Researcher: The target is staphostatin B: MYQLQFINLVYDTTKLTHLEQTNINLFIGNWSNHQLQKSICIRHGDDTSHNQYHILFIDTAHQRIKFSSIDNEEIIYILDYDDTQHILMQTSSKQGIGTSRPIVYERLV

The starting antibody Fv, numbered sequentially along its heavy (HC) and light (LC) chains, is: VH: EVQLVQSGAEVKKPGESLKISCKGSGYTFTYYWIGWVRQMPGKGLEWMGIIDPSDSKTRYSPSFQGQVTISADKSITTAYLQWSSLKASDTAMYYCARPLDIRGTILGHWGQGTLVTVSS VL: DIVMTQTPLSSPVTLGQPASISCRSSQSDPDEDVEYWVYWLQQRPGQPPRLLIYENKYRISGVPDRFSGSGAGTDFTLKISRVEAEDVGVYYCMQSYNYVLTFGGGTKVEIK

Backbone model:
């Protein structure tokens, strides 16, 4: 069946501009890739949340964010926003020289 | 605004010790590694190493391992590059830099540089 | 160990004309399922380096759109569509692997 990944994004709102916060908000929601039977649930979190992921980088010009799990900081998740109700996810490693091919996720209602 | 402000130019003699500094501001200092880069006169860029200021863990380029010491004092948001005994071949411009990403390595913000001249 | 080979060493260009800088990584066994990343620095005369492009093609904020980057496998290119006087300087590619940064040897762009 579908592999579900919960992603609670943890960041300090006092350290971010309004535009940066808006950029993070693009990714909040439930997303799926039917072909690969994968789903992700992206939410705002805090230091009491399960499945915490820390924001590592925000590029508002390209509608792009990076984050890693507090439980495995070596895996870097990269999201790109598509304005047609799609996001792209790639993974890389802090030790790696590049990134995986993107997986396209569709927004769920 | 992210700023990295380095200590001033140094004129030294061979055999002397030296510690130069790089003060970070405008960001959470312990979230980002700090790298050091050497540029010899008229030459390209050479990566020397990085430090994680949160735990002082370092990684050195093999060419610089044992030749310099990278350190940090997170209480004053400052990183350091240090020689115990300078050589004339240490004459160069030295840059500190901060990565783009939290806990990343790719140097996105650069200090103004510290010119170190070692001559008799 | 990665070696970044840049060509040309020097690129004299007439104002308003394009410039193209190449960088090749010595990664000996490239994985075709991996998009390899390069990063481009500019160093104007007497100034510290400045990051222009990250992850092959993304311009850093404030970098003019006349700068563009691309990559295929281990071959990477920085293009300046119309060189301006302020573009004079040395351009470096760099890569990170296993926490180690490697710089290319640099390409000097100058007005002829």
């Amino acid at each position: 069946m579908y592999q579900l990944q919960f992603i609670n994004l943890v960041y300090d709102t006092t350290k971010l501009t309004h535009l940066e916060q808006t950029n993070i908000n693009l990714f909040i929601g439930n997303w799926s890739n039917h072909q690969l039977q994968k789903s992700i649930c992206i939410r705002h979190g805090d230091d009491t949340s399960h499945n915490q992921y820390h924001i590592l980088f925000i590029d508002t010009a390209h509608q792009r964010i990076k984050f890693s799990s507090i439980d495995n900081e070596e895996i870097i998740y990269i999201l790109d926003y598509d304005d047609t109700q799609h996001i792209l996810m790639q993974t890389s490693s802090k030790q790696g020289i590049g990134t995986s091919r993107p997986i396209v996720y569709e927004r769920l209602v | 605004e992210v700023q990295l402000v380095q200590s001033g130019a140094e004129v030294k003699k061979p055999g002397e010790s030296l510690k130069i500094s790089c003060k970070g501001s405008g960001y959470t200092f312990t979230y980002y590694w700090i790298g050091w880069v050497r540029q010899m006169p008229g030459k390209g860029l050479e990566w020397m190493g990085i430090i994680d200021p949160s735990d002082s863990k370092t990684r050195y380029s093999p060419s610089f391992q044992g030749q310099v010491t990278i350190s940090a004092d997170k209480s004053i948001t400052t990183a350091y590059l240090q020689w115990s005994s300078l050589k004339a071949s240490d004459t160069a411009m030295y840059y500190c830099a901060r990565p783009l990403d939290i806990r990343g390595t790719i140097l996105g913000h650069w200090g103004q540089g510290t010119l170190v001249t070692v001559s008799s | 160990d990665i070696v970044m080979t840049q060509t040309p060493l020097s690129s004299p260009v007439t104002l308003g004309q394009p410039a193209s800088i190449s960088c090749r990584s010595s990664q000996s066994d490239p994985d075709e399922d991996v998009e390899y990343w390069v990063y481009w620095l500019q160093q104007r005369p007497g100034q510290p380096p400045r990051l222009l492009i990250y992850e092959n093609k993304y311009r850093i904020s404030g970098v003019p759109d006349r700068f563009s980057g691309s990559g295929a496998g281990t071959d990477f290119t920085l293009k300046i569509s119309r060189v301006e006087a302020e573009d004079v300087g040395v351009y470096y590619c760099m890569q990170s692997y296993n926490y180690v940064l490697t710089f290319g040897g640099g390409t000097k762009v100058e007005i002829k």

Modeller: Every outcome here comes from scoring a predicted interface, so structures and outcomes alike are computed, not measured.

Researcher: What do HC D101F and LC S96L do?

Modeller: Predicted binding is unchanged. HC Phe101 trades a salt bridge to target Lys66 for packing across target Leu56, Phe57 and Lys66. LC Leu96 meets target Gln95, but some packing around target Ile97 disappears. These shifts may cancel, and the starting design remains the current lead.

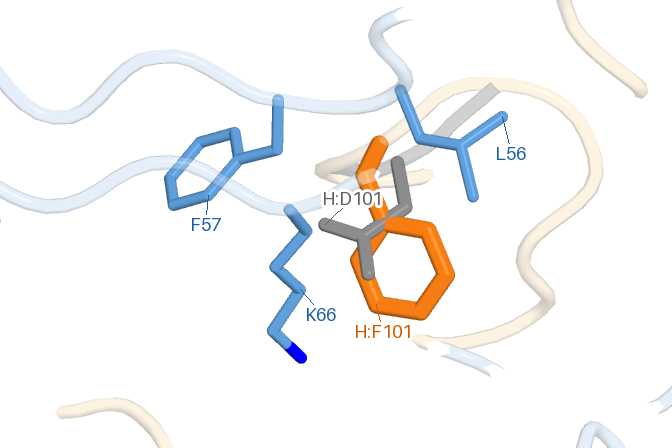
HC D101F beside target Leu56, Phe57 and Lys66, with the old side chain gray, the new orange and the target blue. Dashes in these pictures mark polar contacts in a single prediction; the text follows the consensus of the predictions, so the two can differ.

Researcher: And that pair plus LC Y97D?

Modeller: The score is level again. LC Asp97 touches target Ile97 but loses the tyrosine's contact with Gly96. HC Arg103 gains a hydrogen bond to target Ser68, while LC Tyr99 loses its bond to target Glu74.

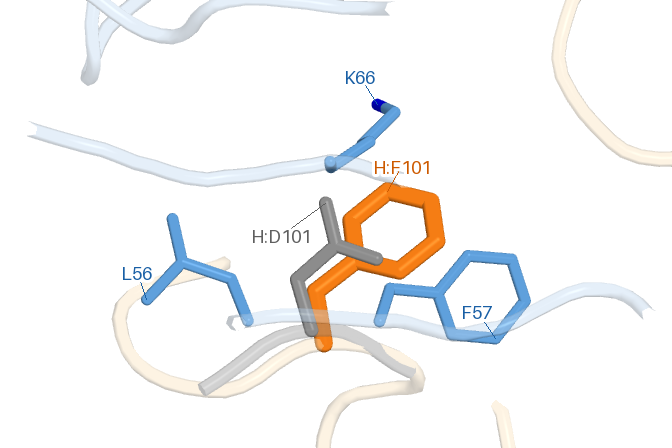
HC D101F with target Leu56, Phe57 and Lys66.

Researcher: What about LC E35Y, W37Y and Y99R?

Modeller: This variant ties with the current lead. LC Tyr35 keeps its backbone bond to target Thr99. LC Tyr37 also bonds to that threonine, but gives up the tryptophan's broad packing and backbone bond to target Ile97. LC Arg99 pairs with target Glu74, though the target's nearby Lys94 may repel it.

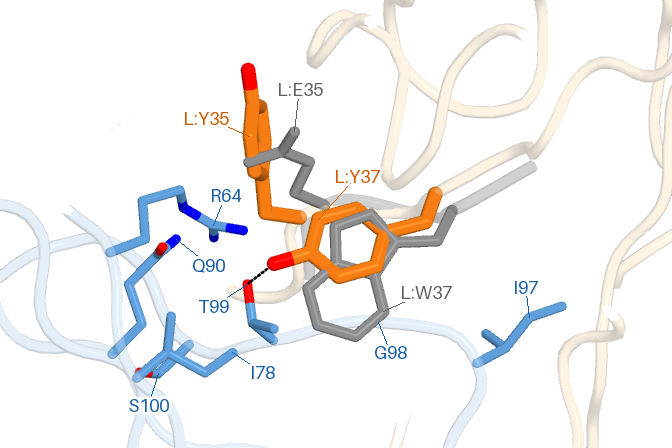
LC W37Y and E35Y near target Ile78, Ile97 and Thr99.

Researcher: How does HC D101F fare with LC V34I and E35I?

Modeller: Predicted binding is improved, making this the current lead. HC Phe101 lies against target Phe57 and Lys66, and LC Ile34 still touches target Gly98. LC Ile35 keeps the backbone bond to target Thr99 and adds packing against Arg101. Extra nonpolar contact may help, but no replacement can be credited alone.

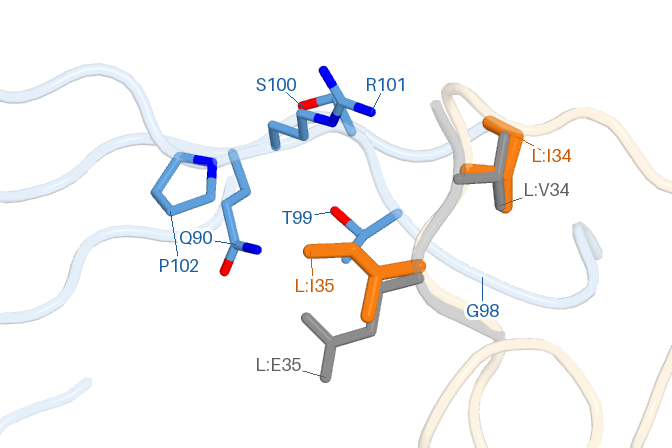
LC E35I and V34I beside target Gly98, Thr99 and Arg101.

Researcher: From there, what about HC I102F with LC I35Q and E55K?

Modeller: It is far inferior by the score, and its placement is too uncertain to assign contacts. LC Glu55 pairs with target Arg64 and Lys66 in the current lead, so lysine there plausibly brings repulsion. Replacing the isoleucines that meet target Leu56 and Thr99 could also contribute.

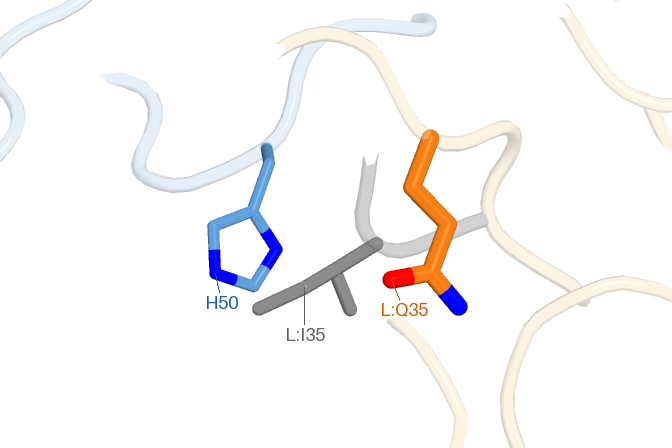
LC I35Q near target His50, with the old binder laid onto the new pose.

Researcher: And HC F101Y and I102R with LC E32P?

Modeller: Predicted binding is greatly reduced. All three positions keep their contacts, and HC Tyr101 adds a hydrogen bond to target Lys66, although LC Tyr54 loses its bond to target Arg64. A charged HC Arg102 may suit target Leu56 poorly, but the contacts don't explain so large a drop.

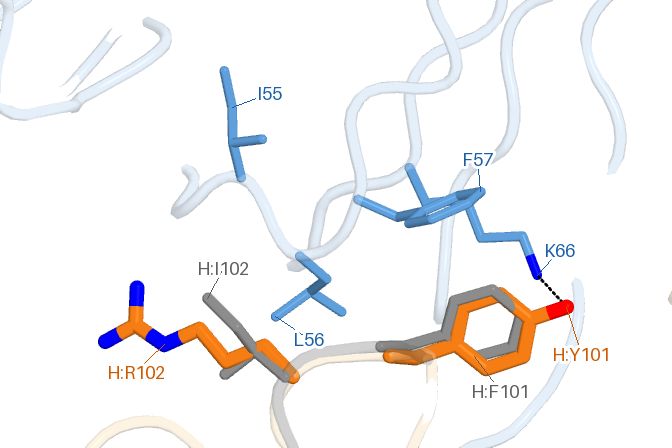
HC F101Y and I102R beside target Leu56, Phe57 and Lys66.

Researcher: What comes of HC R103N with LC W37L and Y97D?

Modeller: Slightly superior by the score, it becomes the current lead. HC Asn103 rests against target Lys94, replacing a backbone bond to Gln95. LC Leu37 no longer reaches target Ile78 or Ser92 but preserves the backbone bond to Ile97, which LC Asp97 also touches. Large aromatic rings appear dispensable at these LC positions.

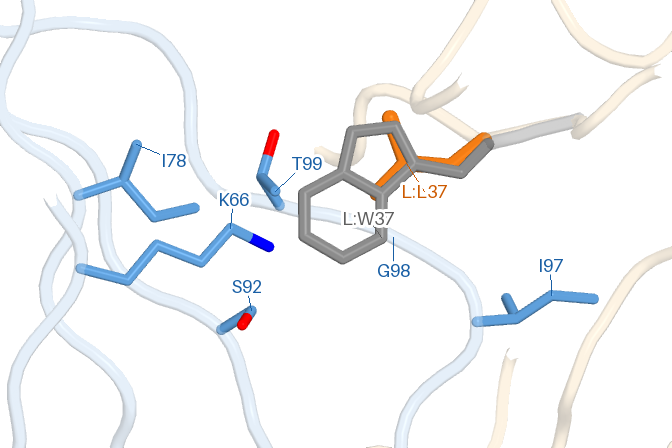
LC W37L among target Ile78, Ser92, Ile97 and Thr99.

Researcher: How about HC F101D and N103K with LC I35E?

Modeller: There is no appreciable change in predicted binding, so the current lead stays. HC Asp101 restores the salt bridge to target Lys66, and LC Glu35 retains its backbone bond. New hydrogen bonds from HC Lys103 and Thr105 to target Gln95 may offset lost packing at target Ile97 and Thr99.

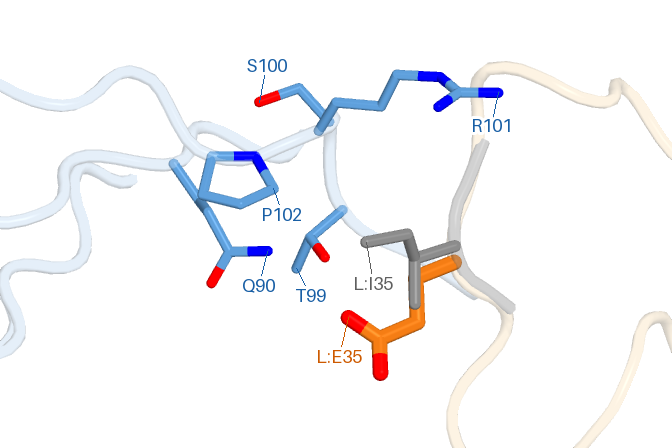
LC I35E near target Gln90, Thr99 and Arg101.

Researcher: And HC N103Y with LC Y58E and R59Q?

Modeller: Predicted binding is sharply reduced. Yet HC Tyr103 reaches beyond target Lys94 to Leu56, Glu73 and Ile76, and LC Glu58 gains a salt bridge to target Arg64. LC Gln59, like the arginine, only grazes target His62. Losing the LC Tyr58 ring and the bond from LC Tyr54 to target Arg64 may outweigh the gains.

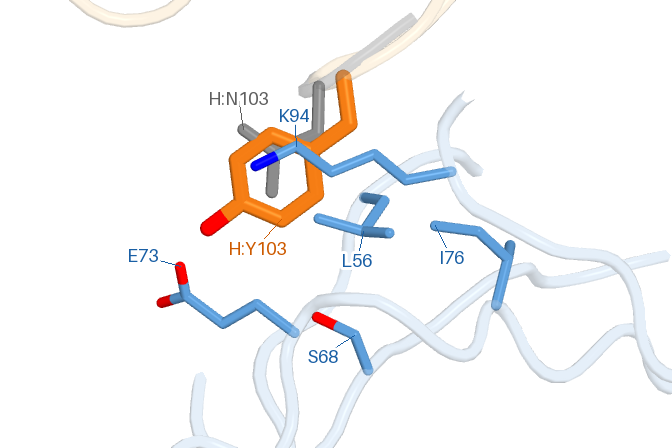
HC N103Y among target Leu56, Glu73, Ile76 and Lys94.

Researcher: What do HC K57D and T105P give?

Modeller: Slightly improved predicted binding, and both are carried forward. HC position 57 has no lasting target contact before or after. HC Pro105 now brushes target Gln95, to which the HC Asn103 and Gly104 backbones gain hydrogen bonds, and LC Tyr58 bonds to target Arg64. Proline may steady the loop, though its effect isn't isolated.

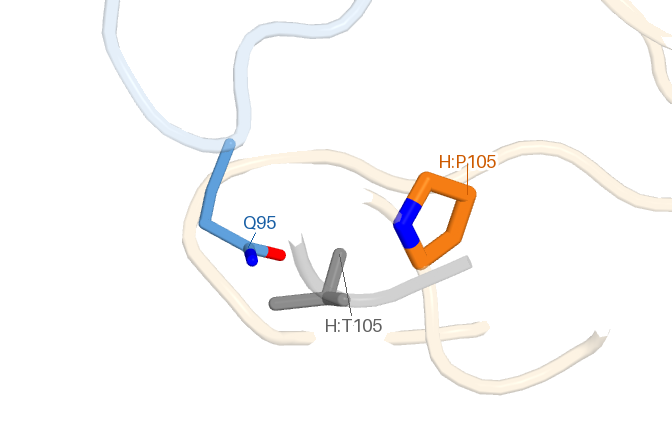
HC T105P beside target Gln95.

Researcher: What about HC F101D and G104S?

Modeller: That variant is inferior by the score. HC Asp101 regains the salt bridge to target Lys66, but HC positions 103 and 104 lose their backbone bonds to target Gln95. Glycine may permit a turn that serine disfavors.

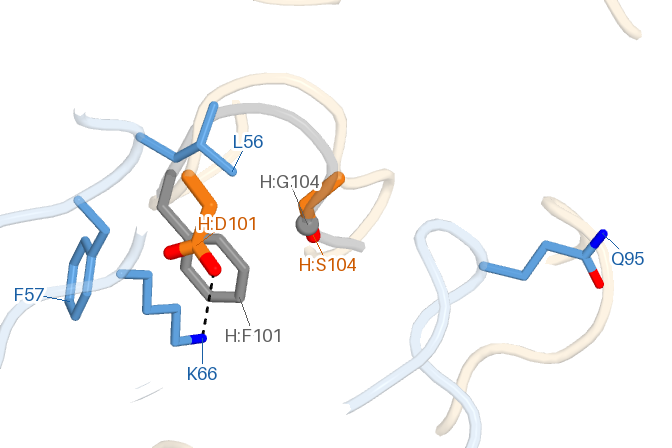
HC F101D and G104S with target Phe57, Lys66 and Gln95.

Researcher: And HC F101P with LC I35V and D97Y?

Modeller: Predicted binding is greatly reduced, with no reliable arrangement of the complex. Proline removes the ring lying against target Phe57 and Lys66 and restricts the backbone, possibly distorting the loop. The LC replacements, at positions facing target Arg101 and Ile97, may share responsibility.

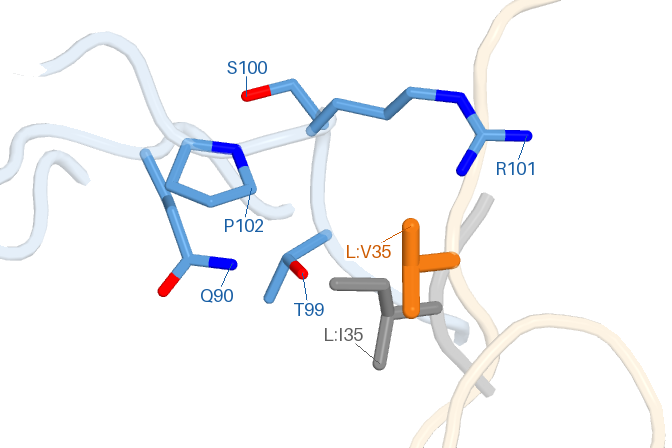
LC I35V near target Thr99 and Arg101.

Researcher: How does HC F101E do with LC I35E and S96A?

Modeller: By the score, it is inferior. HC Glu101 adds a salt bridge to target Lys66, and LC Ala96 stays peripheral. LC Glu35 exchanges packing against target Arg101 for a hydrogen bond to Gln90. Elsewhere, LC Leu37 loses contact with target Thr99 and LC Tyr58 its bond to target Arg64. The new polar contacts apparently fail to compensate.

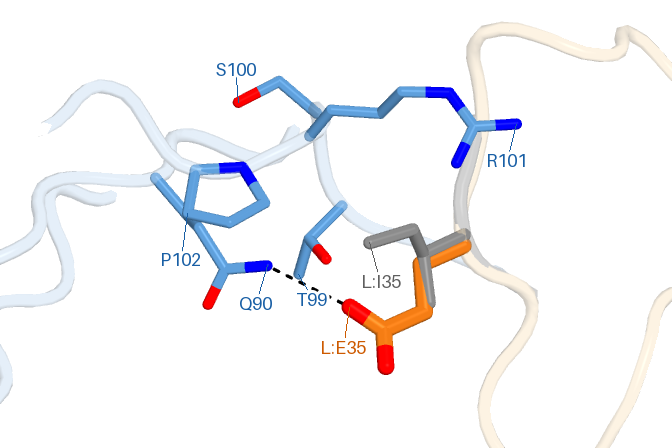
LC I35E beside target Gln90, Thr99 and Arg101.

Researcher: What about HC I102M with LC E55D and Y58T?

Modeller: It is far inferior by the score, and the binder cannot be placed with confidence. The shorter LC Asp55 and Thr58 may fall short of the target's His62, Arg64 and Lys66 patch, while flexible HC Met102 may fit target Leu56 less well than isoleucine.

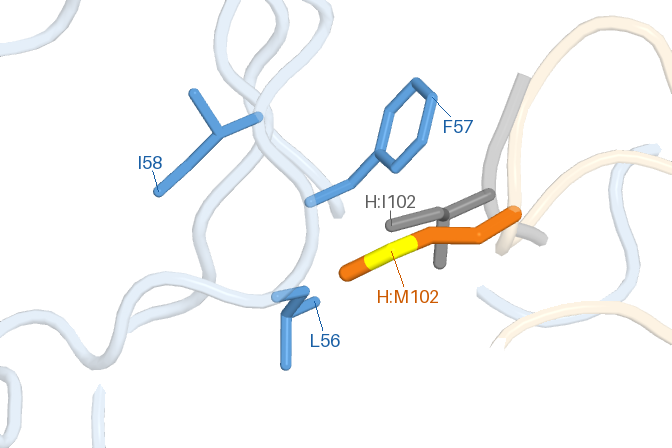
HC I102M near target Leu56, Phe57 and Ile58, with the old binder laid onto the new pose.

Researcher: And HC F101E and P105H with LC Y36L?

Modeller: Predicted binding holds steady, so the current lead stays. HC Glu101 pairs with target Lys66, HC His105 skims target Lys94, and LC Leu36 preserves contact with target Ile97. The HC backbone bonds to target Gln95 vanish, perhaps balanced by a new backbone bond between LC Asp33 and target Arg101.

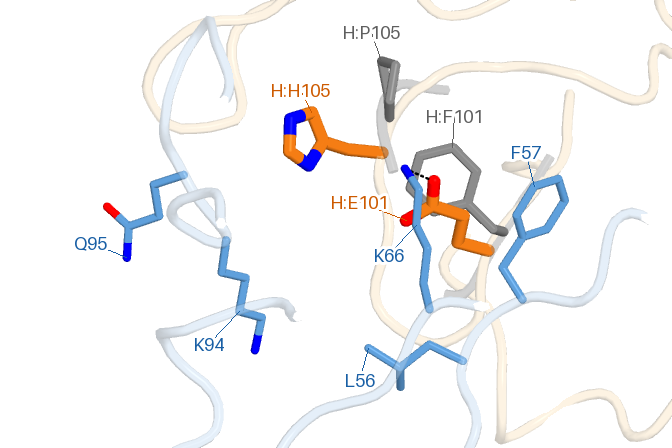
HC F101E and P105H with target Phe57, Lys66, Lys94 and Gln95.

Researcher: What happens with LC Q95Y, S96Y and D97Q?

Modeller: Predicted binding is reduced. LC Tyr96 gains a bond to the backbone of target Lys94, but LC positions 36, 95 and 97 lose their packing around target Ile97. New contact there from LC Ile34 seems insufficient to replace it.

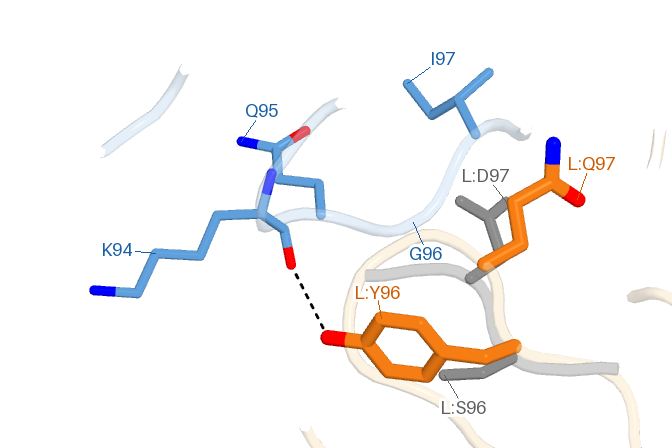
LC S96Y and D97Q beside target Lys94, Gln95, Gly96 and Ile97.

Researcher: Which design is best overall?

Modeller: The one carrying HC K57D, D101F, R103N and T105P with LC V34I, E35I, W37L and Y97D. It is far superior to the start by the score, with a confidently predicted interface: VH: EVQLVQSGAEVKKPGESLKISCKGSGYTFTYYWIGWVRQMPGKGLEWMGIIDPSDSDTRYSPSFQGQVTISADKSITTAYLQWSSLKASDTAMYYCARPLFINGPILGHWGQGTLVTVSS VL: DIVMTQTPLSSPVTLGQPASISCRSSQSDPDEDIIYLVYWLQQRPGQPPRLLIYENKYRISGVPDRFSGSGAGTDFTLKISRVEAEDVGVYYCMQSDNYVLTFGGGTKVEIK

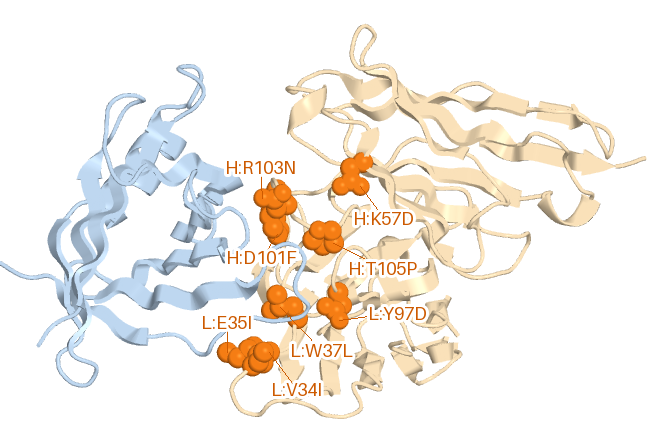
The final complex, with the target pale blue, the binder pale orange and side chains that differ from the start as orange spheres.

Researcher: What does this target want from a binder?

Modeller: The predictions favor hydrophobic side chains at HC 100 to 102, over target Leu56 and Phe57. Beside them, LC Glu55 supplies negative charge to target Arg64 and Lys66, while LC Tyr54 and Tyr58 offer rings and hydrogen bonds around target Asp59, His62 and Arg64.

They also favor backbone bonding along the target's loop, with LC Asn98, Leu37 and Ile35 meeting target Gln95, Ile97 and Thr99, respectively. Aliphatic side chains suit LC 34, 35 and 37, and an Asn-Gly-Pro stretch at HC 103 to 105 engages target Gln95.

The predictions argue against proline at HC 101, replacing HC Ile102, LC Glu55 or LC Tyr58, and loosening the packing around target Ile97, although each warning rests on combined replacements. Extra salt bridges are no guarantee: no variant returning an acid to HC 101 improves predicted binding.